# Designing a nanobody against a cupin domain protein

The target was a cupin domain-containing protein from Myxococcia, possibly one domain of a larger chain. The site spanned two β-strand segments and their adjoining loops. The binder was a 118-residue nanobody, numbered sequentially along its chain rather than by an antibody scheme.

Target sequence: MADGGSDKPGESRGALGPIATKVLYEDERVRIWDQLIEPGETTGPHHHALPYALVTVEGAPLDVIPVEGFPMMHGSETLSVDLPDRTASVLEAGSYEDARNTGDRPYRAILVEFKQAAQADA

Starting nanobody: QVQLVQSGGGLVQAGGSLRLSCAASVRISVNMSMGWYRQAPGKQRELVADIETDDIRVYADSGKGRFTISRDNAKNTVYLQMNRLKPEDTAVYYCHADDSIDSDQDAWGQGTQVTVSS

In silico complex, binder last:
């Protein structure tokens, strides 16, 4: 369980941090995050325990990096992801990953975690 | 059921370029990701590039900096531009589509051979 974890510096392996930078809002249905990744910086290793929407406000190329010692959703290879400004996607829970901004401008996004996404029977 | 029709493969000398096309039988929606995988003899099928919602693009390391994926929604077609081709790019390339809302819409193209001679 990495959601809401502390920002512990110095431990990269076996220590999972939050999925993004700061919680903006939370209730019984959703948790909404601000995310800022400066050029050359990473999120730190984390786990997406909930399905979520990723809304990129200011895009950047990111490397999505496997986290050693934890299950991987996709193989063991780093993927290069180009995220344009003002895009959105919905992603499934389960991934253990780190993400590095490989561009020369800040990456900024909003993440919306869905606490009830497993129930599709409205 | 989505059907994918590929075109554009062939034989090319190292350093050359090819453009692969994949036309979908249904309108490409914002919920549909499409991409390219390849399989060389004796290897497992591996991701090459994927284009997801809108213009989010994902690239595996093998073609990073040389391959560009794009989508033309008006033509229901996804393209893979492959530049500076190397003999190790020789493989059968498969188009793949997946609908994030309906997981039963997973589909593969017929495959197209790309052969890069030295």
């Amino acid at each position: 369980m990495a959601d809401g974890g502390s920002d512990k510096p110095g431990e990269s392996r076996g220590a999972l941090g939050p999925i993004a930078t700061k919680v903006l809002y939370e209730d019984e249905r959703v948790r909404i995050w601000d995310q800022l990744i400066e050029p050359g910086e990473t999120t730190g290793p984390h786990h997406h325990a909930l399905p979520y929407a990723l809304v990129t406000v200011e895009g950047a190329p990111l490397d999505v990096i496997p986290v050693e010692g934890f299950p991987m959703m996709h193989g063991s290879e780093t993927l290069s992801v180009d995220l344009p400004d003002r895009t959105a996607s919905v992603l499934e829970a389960g991934s253990y990953e780190d993400a590095r901004n490989t561009g020369d401008r800040p990456y900024r996004a909003i993440l919306v975690e869905f606490k009830q996404a497993a129930q599709a029977d409205a | 059921q989505v059907q994918l029709v590929q075109s554009g493969g062939g034989l090319v000398q190292a350093g050359g370029s090819l453009r692969l096309s994949c036309a979908a039988s249904v309108r490409i929606s914002v919920n549909m990701s499409m991409g390219w995988y390849r399989q060389a003899p004796g290897k497992q099928r591996e991701l090459v590039a994927d284009i997801e919602t809108d213009d989010i693009r994902v690239y595996a390391d093998s073609g990073k900096g040389r391959f560009t994926i794009s989508r033309d929604n008006a033509k229901n077609t996804v393209y893979l531009q492959m530049n500076r081709l190397k003999p190790e790019d020789t493989a059968v390339y498969y188009c793949h589509a997946d609908d994030s809302i309906d997981s039963d819409q997973d589909a593969w193209g017929q495959g197209t051979q790309v052969t890069v001679s030295s």

All structures and outcomes here were predicted by computer, and none was measured.

In the starting model, the binder's CDR2 loop lay along the target strand L79 to L83. Binder R57 and Y59 made backbone hydrogen bonds with target D82 and S80, while binder I56 rested against L83 and T87, and V58 against L79 and V81. Each trial applied several swaps to the parent sequence, meaning the best design up to that point, and was compared with it.

## Trial 1: positions 52 and 56

Swapping E to D at position 52 and I to P at position 56 put the design far behind in the prediction. No reliable binding arrangement emerged. Binder E52 had lacked a stable contact, but I56 had covered target L83 and T87. Proline is shorter and constrains the backbone, which may have disturbed CDR2.

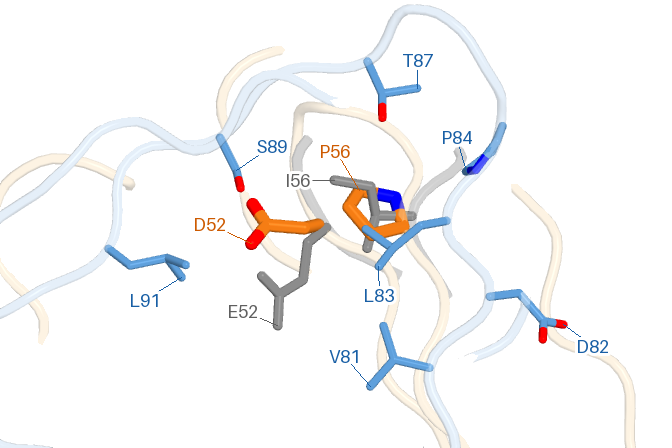
The swaps E to D at 52 and I to P at 56 overlaid on the parent pose near target L83, T87 and S89, with old side chains gray, new ones orange and target residues blue. Dashes in these pictures mark polar contacts in a single prediction; some don't hold up in repeat predictions, and the text doesn't count them.

## Trial 2: positions 57, 101 and 106

With R to Y at position 57, I to L at position 101 and D to Q at position 106, the design came out ahead in the prediction and became the parent sequence. Binder Y57 kept the backbone bond to target D82, and the two CDR3 positions still had no lasting contact. In the framework, E46 gained packing against target G75 and a hydrogen bond to S76, L47 gained a backbone bond to H74, and K64 lost its salt bridge to target D63. A slightly different seating may explain the gain, but no single swap could be credited.

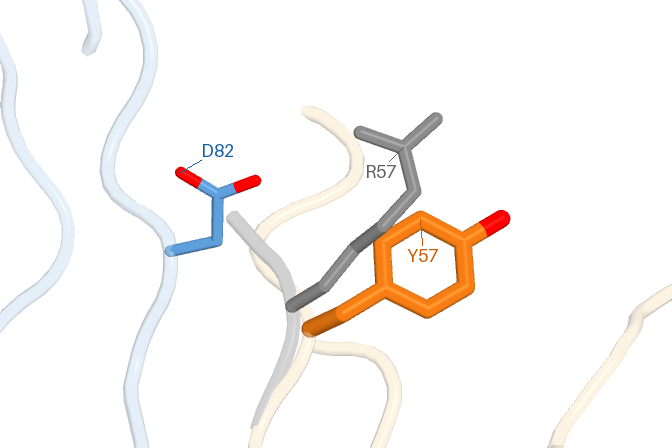
The swap R to Y at 57 beside target D82.

## Trial 3: positions 55 and 59

The prediction placed D to S at position 55 with Y to L at position 59 far behind. The model could not place this binder with confidence. Binder D55 had only grazed target P84, and Y59 had bonded to S80 through its backbone. Leucine can make that same bond, so the contacts did not explain the loss.

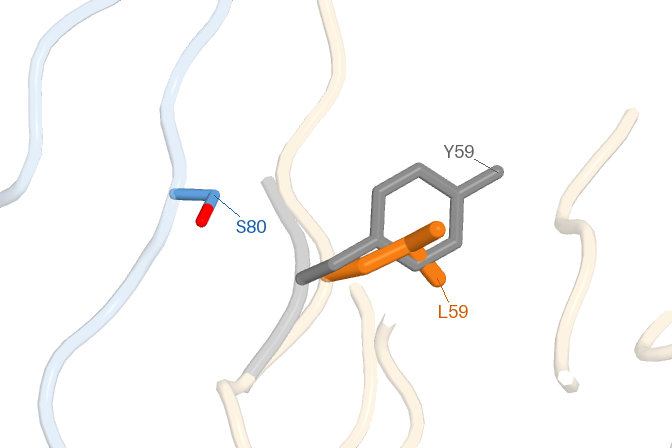
The swap Y to L at 59 overlaid on the parent pose beside target S80.

## Trial 4: positions 52 and 59

Combining E to S at position 52 with Y to I at position 59 also came out far behind in the prediction. The docking became uncertain. Binder E52 had merely brushed target S89, so suspicion fell on Y59, the partner of target S80. Isoleucine suits strands, but perhaps the aromatic ring supported the nanobody's local structure.

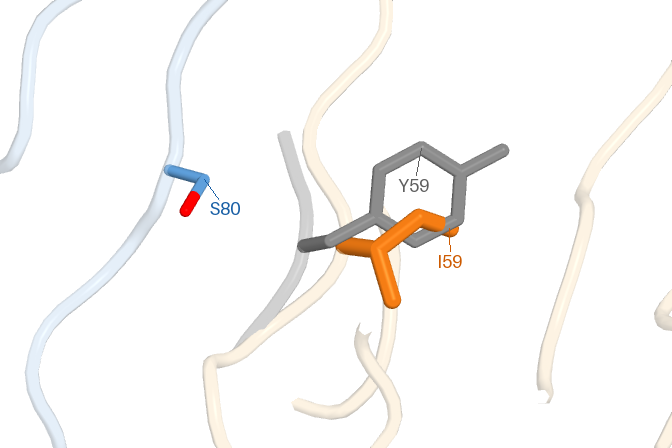
The swap Y to I at 59 overlaid on the parent pose beside target S80.

## Trial 5: positions 30 and 100

A design with V to D at position 30 and S to P at position 100 moved ahead in the prediction and was carried forward. Position 30, in CDR1, had no persistent contact before or after. Binder S100 had made none either, but P100 settled against target V90, L91 and E92. Neighboring L101 also reached V90, while binder D54 lost its packing with T87. Proline's rigid, nonpolar ring plausibly steadied CDR3 over this largely hydrophobic patch, although the swap was not tested alone.

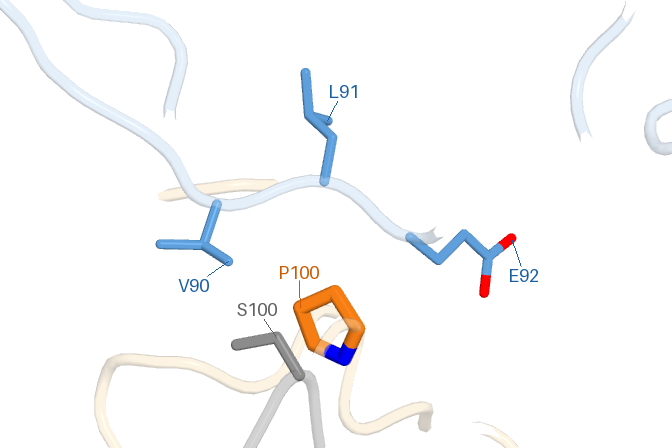
The swap S to P at 100 by target V90, L91 and E92, with the old binder overlaid on the new pose.

## Trial 6: positions 57, 59 and 100

Three swaps, Y to M at position 57, Y to L at position 59 and P to Q at position 100, left the design far behind in the prediction. No convincing complex formed. Binder Y57 had lightly touched target S80 to D82, Y59 had paired with S80, and P100 had covered V90 to E92. Both strand segments were affected, so the cause could not be assigned.

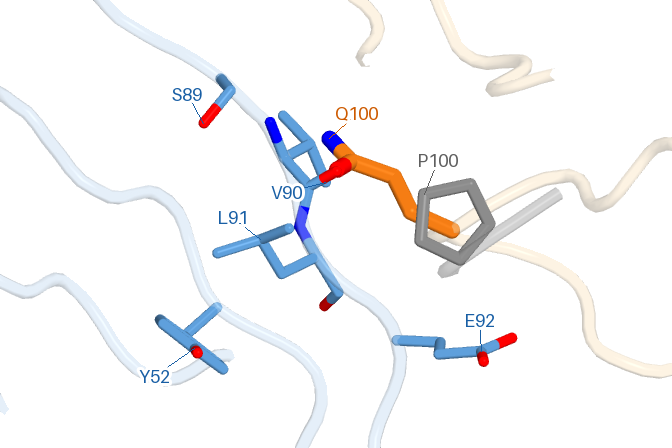
The swap P to Q at 100 overlaid on the parent pose near target V90, L91 and E92.

## Trial 7: positions 56 and 59

Changing I to L at position 56 and Y to L at position 59 fell far behind in the prediction. Although both new side chains were hydrophobic, the binder found no dependable position. Binder I56 had leaned on target L83, and Y59 had bonded to S80. Leucine at 59 was again present when the model lost confidence.

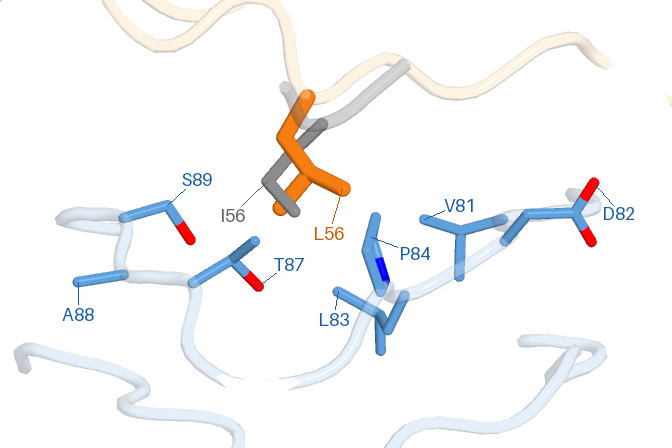
The swap I to L at 56 overlaid on the parent pose near target V81, L83 and T87.

## Trial 8: positions 56, 98 and 101

The variant with I to R at position 56, D to G at position 98 and L to K at position 101 finished far behind in the prediction. Its placement was unreliable. Removing binder D98 might have eased repulsion from target E92. However, the other swaps put charges where I56 had met target L83 and L101 had met V90, F114 and A118, probably a poor match for those nonpolar surfaces.

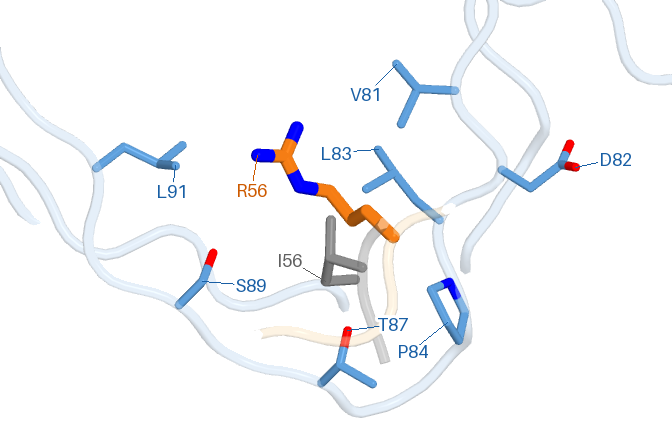
The swap I to R at 56 near target V81, L83 and T87.

## Trial 9: positions 52, 53 and 101

With E to R at position 52, T to A at position 53 and L to M at position 101, the design came out about level in the prediction, and the parent sequence stayed. Binder R52 packed against target L91, which glutamate had only skimmed. A53 retained the contact with S89, and M101 kept V90 but lost F114 and A118. Binder D54 gained packing with T87 and a hydrogen bond to the A88 backbone. These gains and losses may have cancelled.

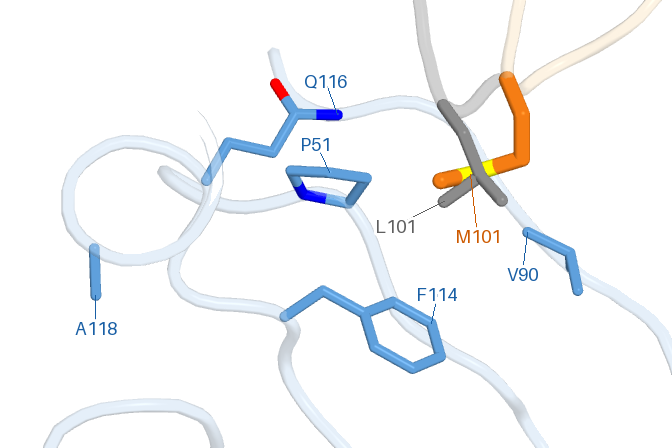
The swap L to M at 101 near target V90, F114 and A118.

## Trial 10: positions 53, 100 and 101

Swapping T to A at position 53, P to N at position 100 and L to N at position 101 came out behind in the prediction. All three positions lost their hold on the target, including the contacts with S89 to E92. Since A53 had been tolerated in trial 9, the likelier cause was two polar asparagines replacing nonpolar cover for target V90 and L91.

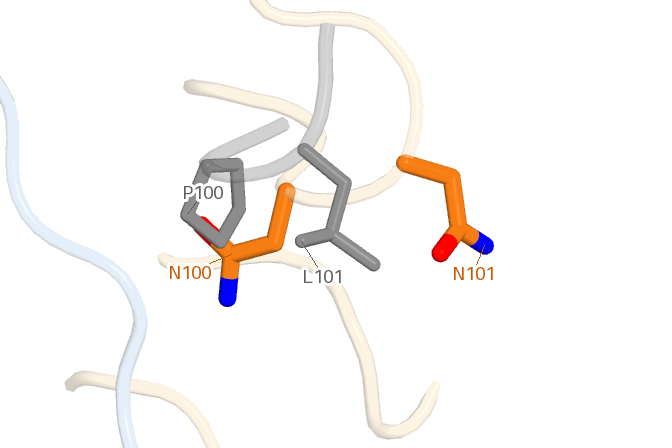
The swaps P to N at 100 and L to N at 101, with the old binder overlaid on the new pose and no target residue close enough to draw.

## Trial 11: positions 52 and 102

The pairing of E to L at position 52 and D to R at position 102 came out ahead in the prediction, giving a new parent sequence. Binder E52 had grazed target S89 and L91, whereas L52 packed against L91. R102 made no regular contact, giving up aspartate's faint touch on A118. Replacing a carboxylate with a nonpolar partner for L91 was a plausible benefit, though R102 might have helped by making the binder less negative near an acidic target.

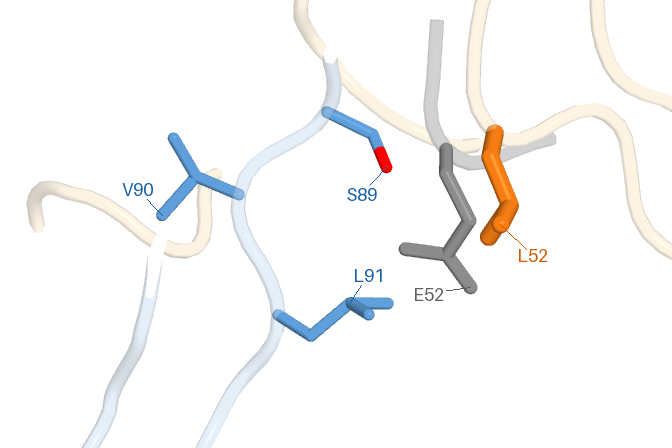
The swap E to L at 52 beside target S89, V90 and L91.

## Trial 12: positions 52 and 58

Changing L to I at position 52 and V to P at position 58 dropped the design far behind in the prediction. The model settled on no clear complex. Binder L52 had contacted target L91, and V58 had contacted L79 and V81. Proline lacks a backbone NH and fits poorly within strands, so it may have distorted the segment pairing with the target.

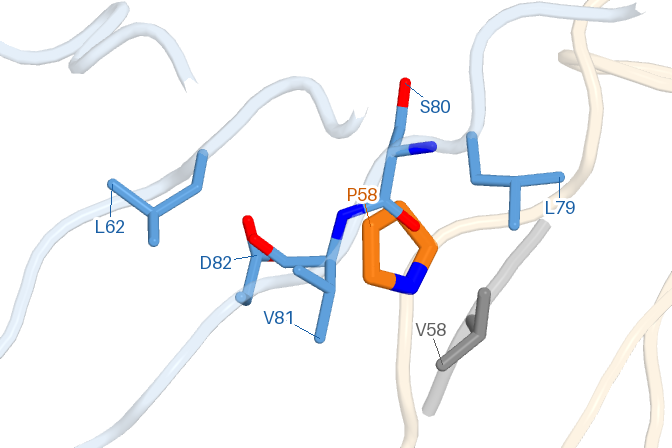
The swap V to P at 58 overlaid on the parent pose near target L79, S80 and V81.

## Trial 13: positions 56, 98 and 101

The prediction put I to L at position 56, D to T at position 98 and L to H at position 101 behind the parent sequence. Binder L56 still packed against target L83, suggesting that Y59 had been the larger loss in trial 7. T98 removed the like-charge pairing with E92 and only brushed it. H101 contacted target A122 instead of V90, and losing that hydrophobic contact may have outweighed any electrostatic relief.

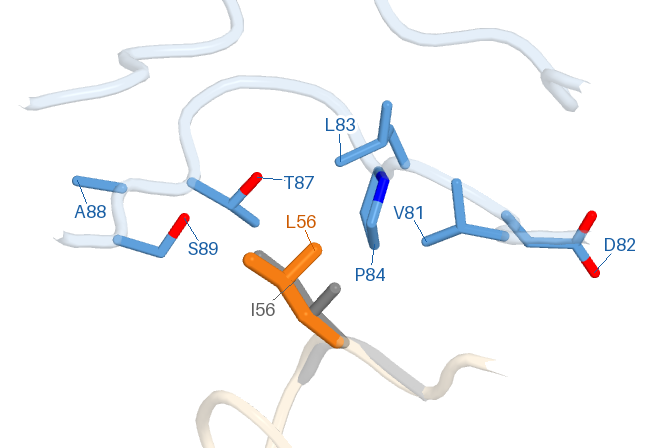
The swap I to L at 56 near target V81, L83 and T87.

## Trial 14: positions 57, 58 and 104

Together, Y to H at position 57, V to A at position 58 and D to Y at position 104 came out behind in the prediction. Binder H57 touched target S80 to D82 as lightly as tyrosine had. A58 only grazed S80 and V81, losing valine's packing against L79 and V81. New contacts from binder Y104 to target E92, L52 to S89 and I56 to T87 did not compensate, suggesting that position 58 needed more bulk than alanine offered.

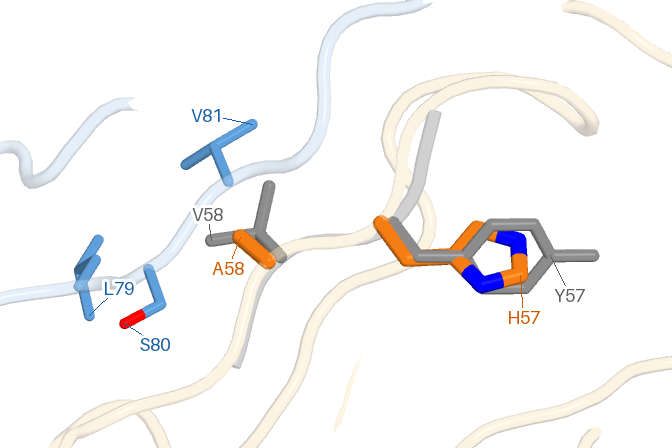
The swaps Y to H at 57 and V to A at 58 beside target L79, S80 and V81.

## Trial 15: positions 52, 55 and 56

A variant carrying L to M at position 52, D to F at position 55 and I to Q at position 56 landed far behind in the prediction. It could not be docked reliably. The original residues had rested against target L91, T87 and L83, respectively. A polar glutamine facing L83, or a bulky ring in the CDR2 turn, could have been responsible.

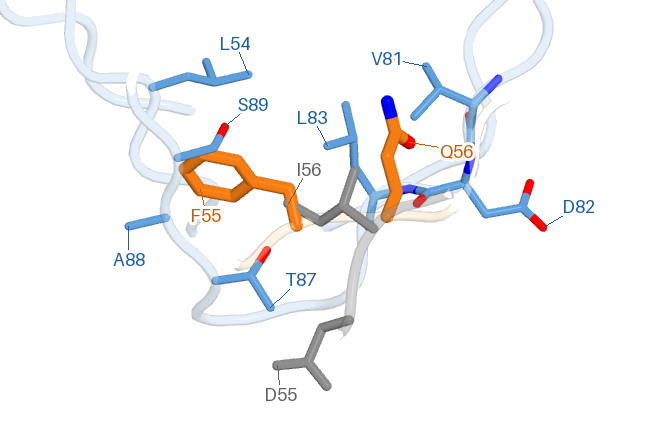
The swaps D to F at 55 and I to Q at 56 overlaid on the parent pose near target L83 and T87.

## Trial 16: positions 56, 59 and 101

With I to Y at position 56, Y to H at position 59 and L to I at position 101, the design trailed far behind in the prediction. Its binding arrangement was unresolved. The old residues had engaged target L83, S80 and V90, respectively. Tyrosine may have been too large beside L83, and histidine may have been an inadequate substitute for binder Y59.

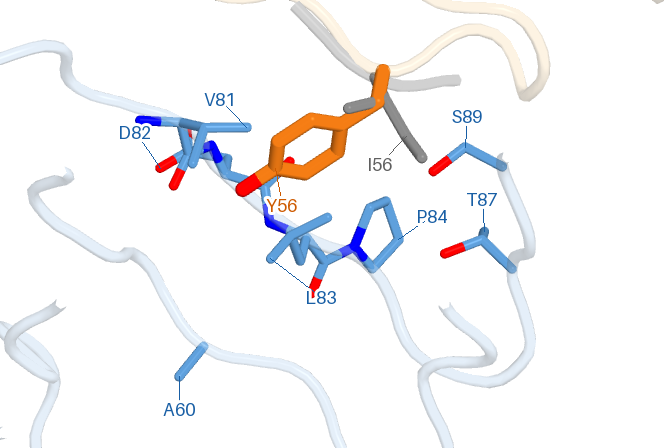
The swap I to Y at 56 overlaid on the parent pose near target V81, L83 and T87.

## Trial 17: positions 56 and 57

Swapping I to P at position 56 and Y to W at position 57 came out far behind in the prediction. As in trial 1, proline replaced the binder's partner for target L83 and no trustworthy placement remained. Y57 had only skimmed S80 to D82, making proline the stronger suspect, although tryptophan's bulk could not be excluded.

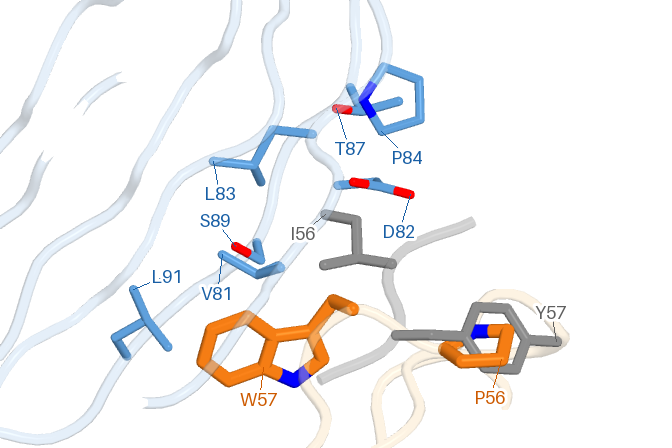
The swaps I to P at 56 and Y to W at 57 overlaid on the parent pose near target V81, D82 and L83.

## Trial 18: positions 58 and 100

The prediction left V to H at position 58 with P to L at position 100 far behind. No well-defined complex appeared. Histidine brought a larger, polar ring where binder V58 had met target L79 and V81. Leucine kept position 100 nonpolar for target V90 and L91 but lacked proline's rigidity. Either change could have mattered.

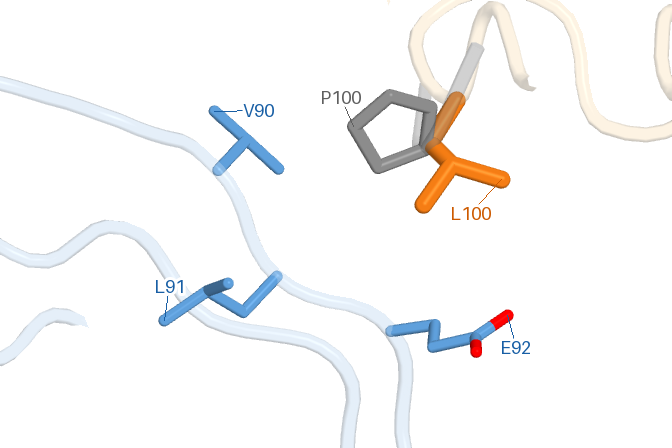
The swap P to L at 100 overlaid on the parent pose near target V90, L91 and E92.

## Trial 19: positions 57 and 100

Changing Y to K at position 57 and P to K at position 100 came out behind in the prediction. Binder K57 kept the light contact with target S80 to D82. K100 only brushed V90, losing proline's packing against V90 and L91, and L101 also left V90. Binder T53 gained hydrogen bonds to S89 and the A88 backbone, and D54 gained packing with T87, but these apparently did not make up for the loosened CDR3.

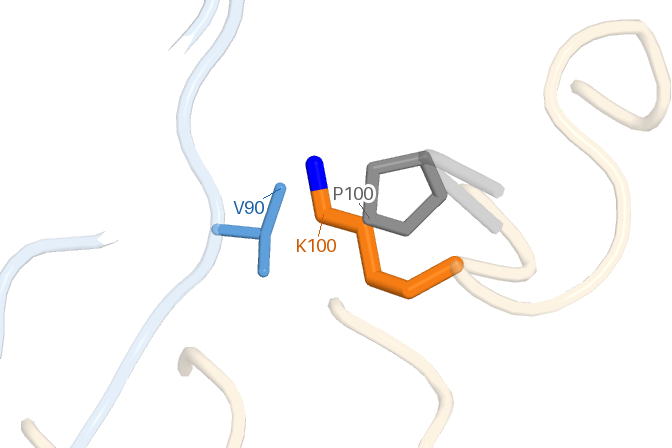
The swap P to K at 100 beside target V90, with the old binder overlaid on the new pose.

## The resulting design

The design from trial 11 was the best overall, far ahead of the start in the prediction and with a confidently modelled interface. It carried the swaps from trials 2, 5 and 11, ending with D30, L52, Y57, P100, L101, R102 and Q106.

Final nanobody: QVQLVQSGGGLVQAGGSLRLSCAASVRISDNMSMGWYRQAPGKQRELVADILTDDIYVYADSGKGRFTISRDNAKNTVYLQMNRLKPEDTAVYYCHADDPLRSDQQAWGQGTQVTVSS

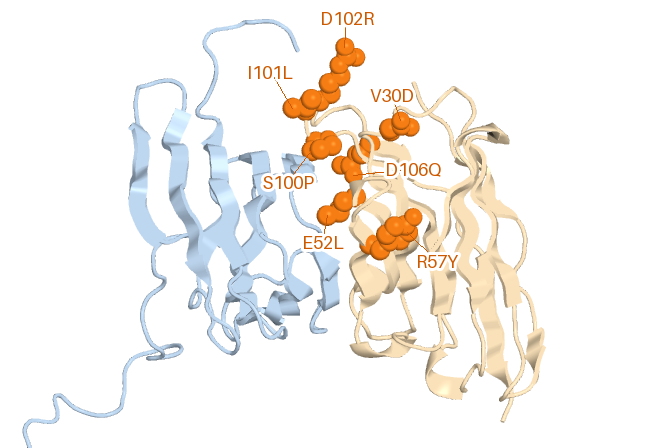
The final complex, with the target pale blue, the binder pale orange and side chains that differ from the start as orange spheres.

## What the predictions favor for this target

The predictions favored a CDR2 strand paired with the target's backbone and flanked by aliphatic side chains: isoleucine at binder position 56 against target L83, and valine at 58 against L79 and V81. Tyrosine was favored at 59, opposite S80. Every variant replacing it fell far behind, although its backbone bond did not explain why.

At target V90 and L91, the predictions favored nonpolar cover from binder L52, P100 and L101. The framework completed the modelled interface, with Y37, E46, L47, A60, D61, S62 and K64 engaging target H74 to S80 through hydrogen bonds and packing. Binder E46 and D98 remained near the like charges of target E77 and E92, and neither variant that removed D98 came out ahead.

Because swaps always came in groups, these preferences were inferences. The predictions argued against proline at 56 or 58, polar or bulky groups at 56, alanine or histidine at 58, replacing Y59 or P100, and polar or charged side chains at 101.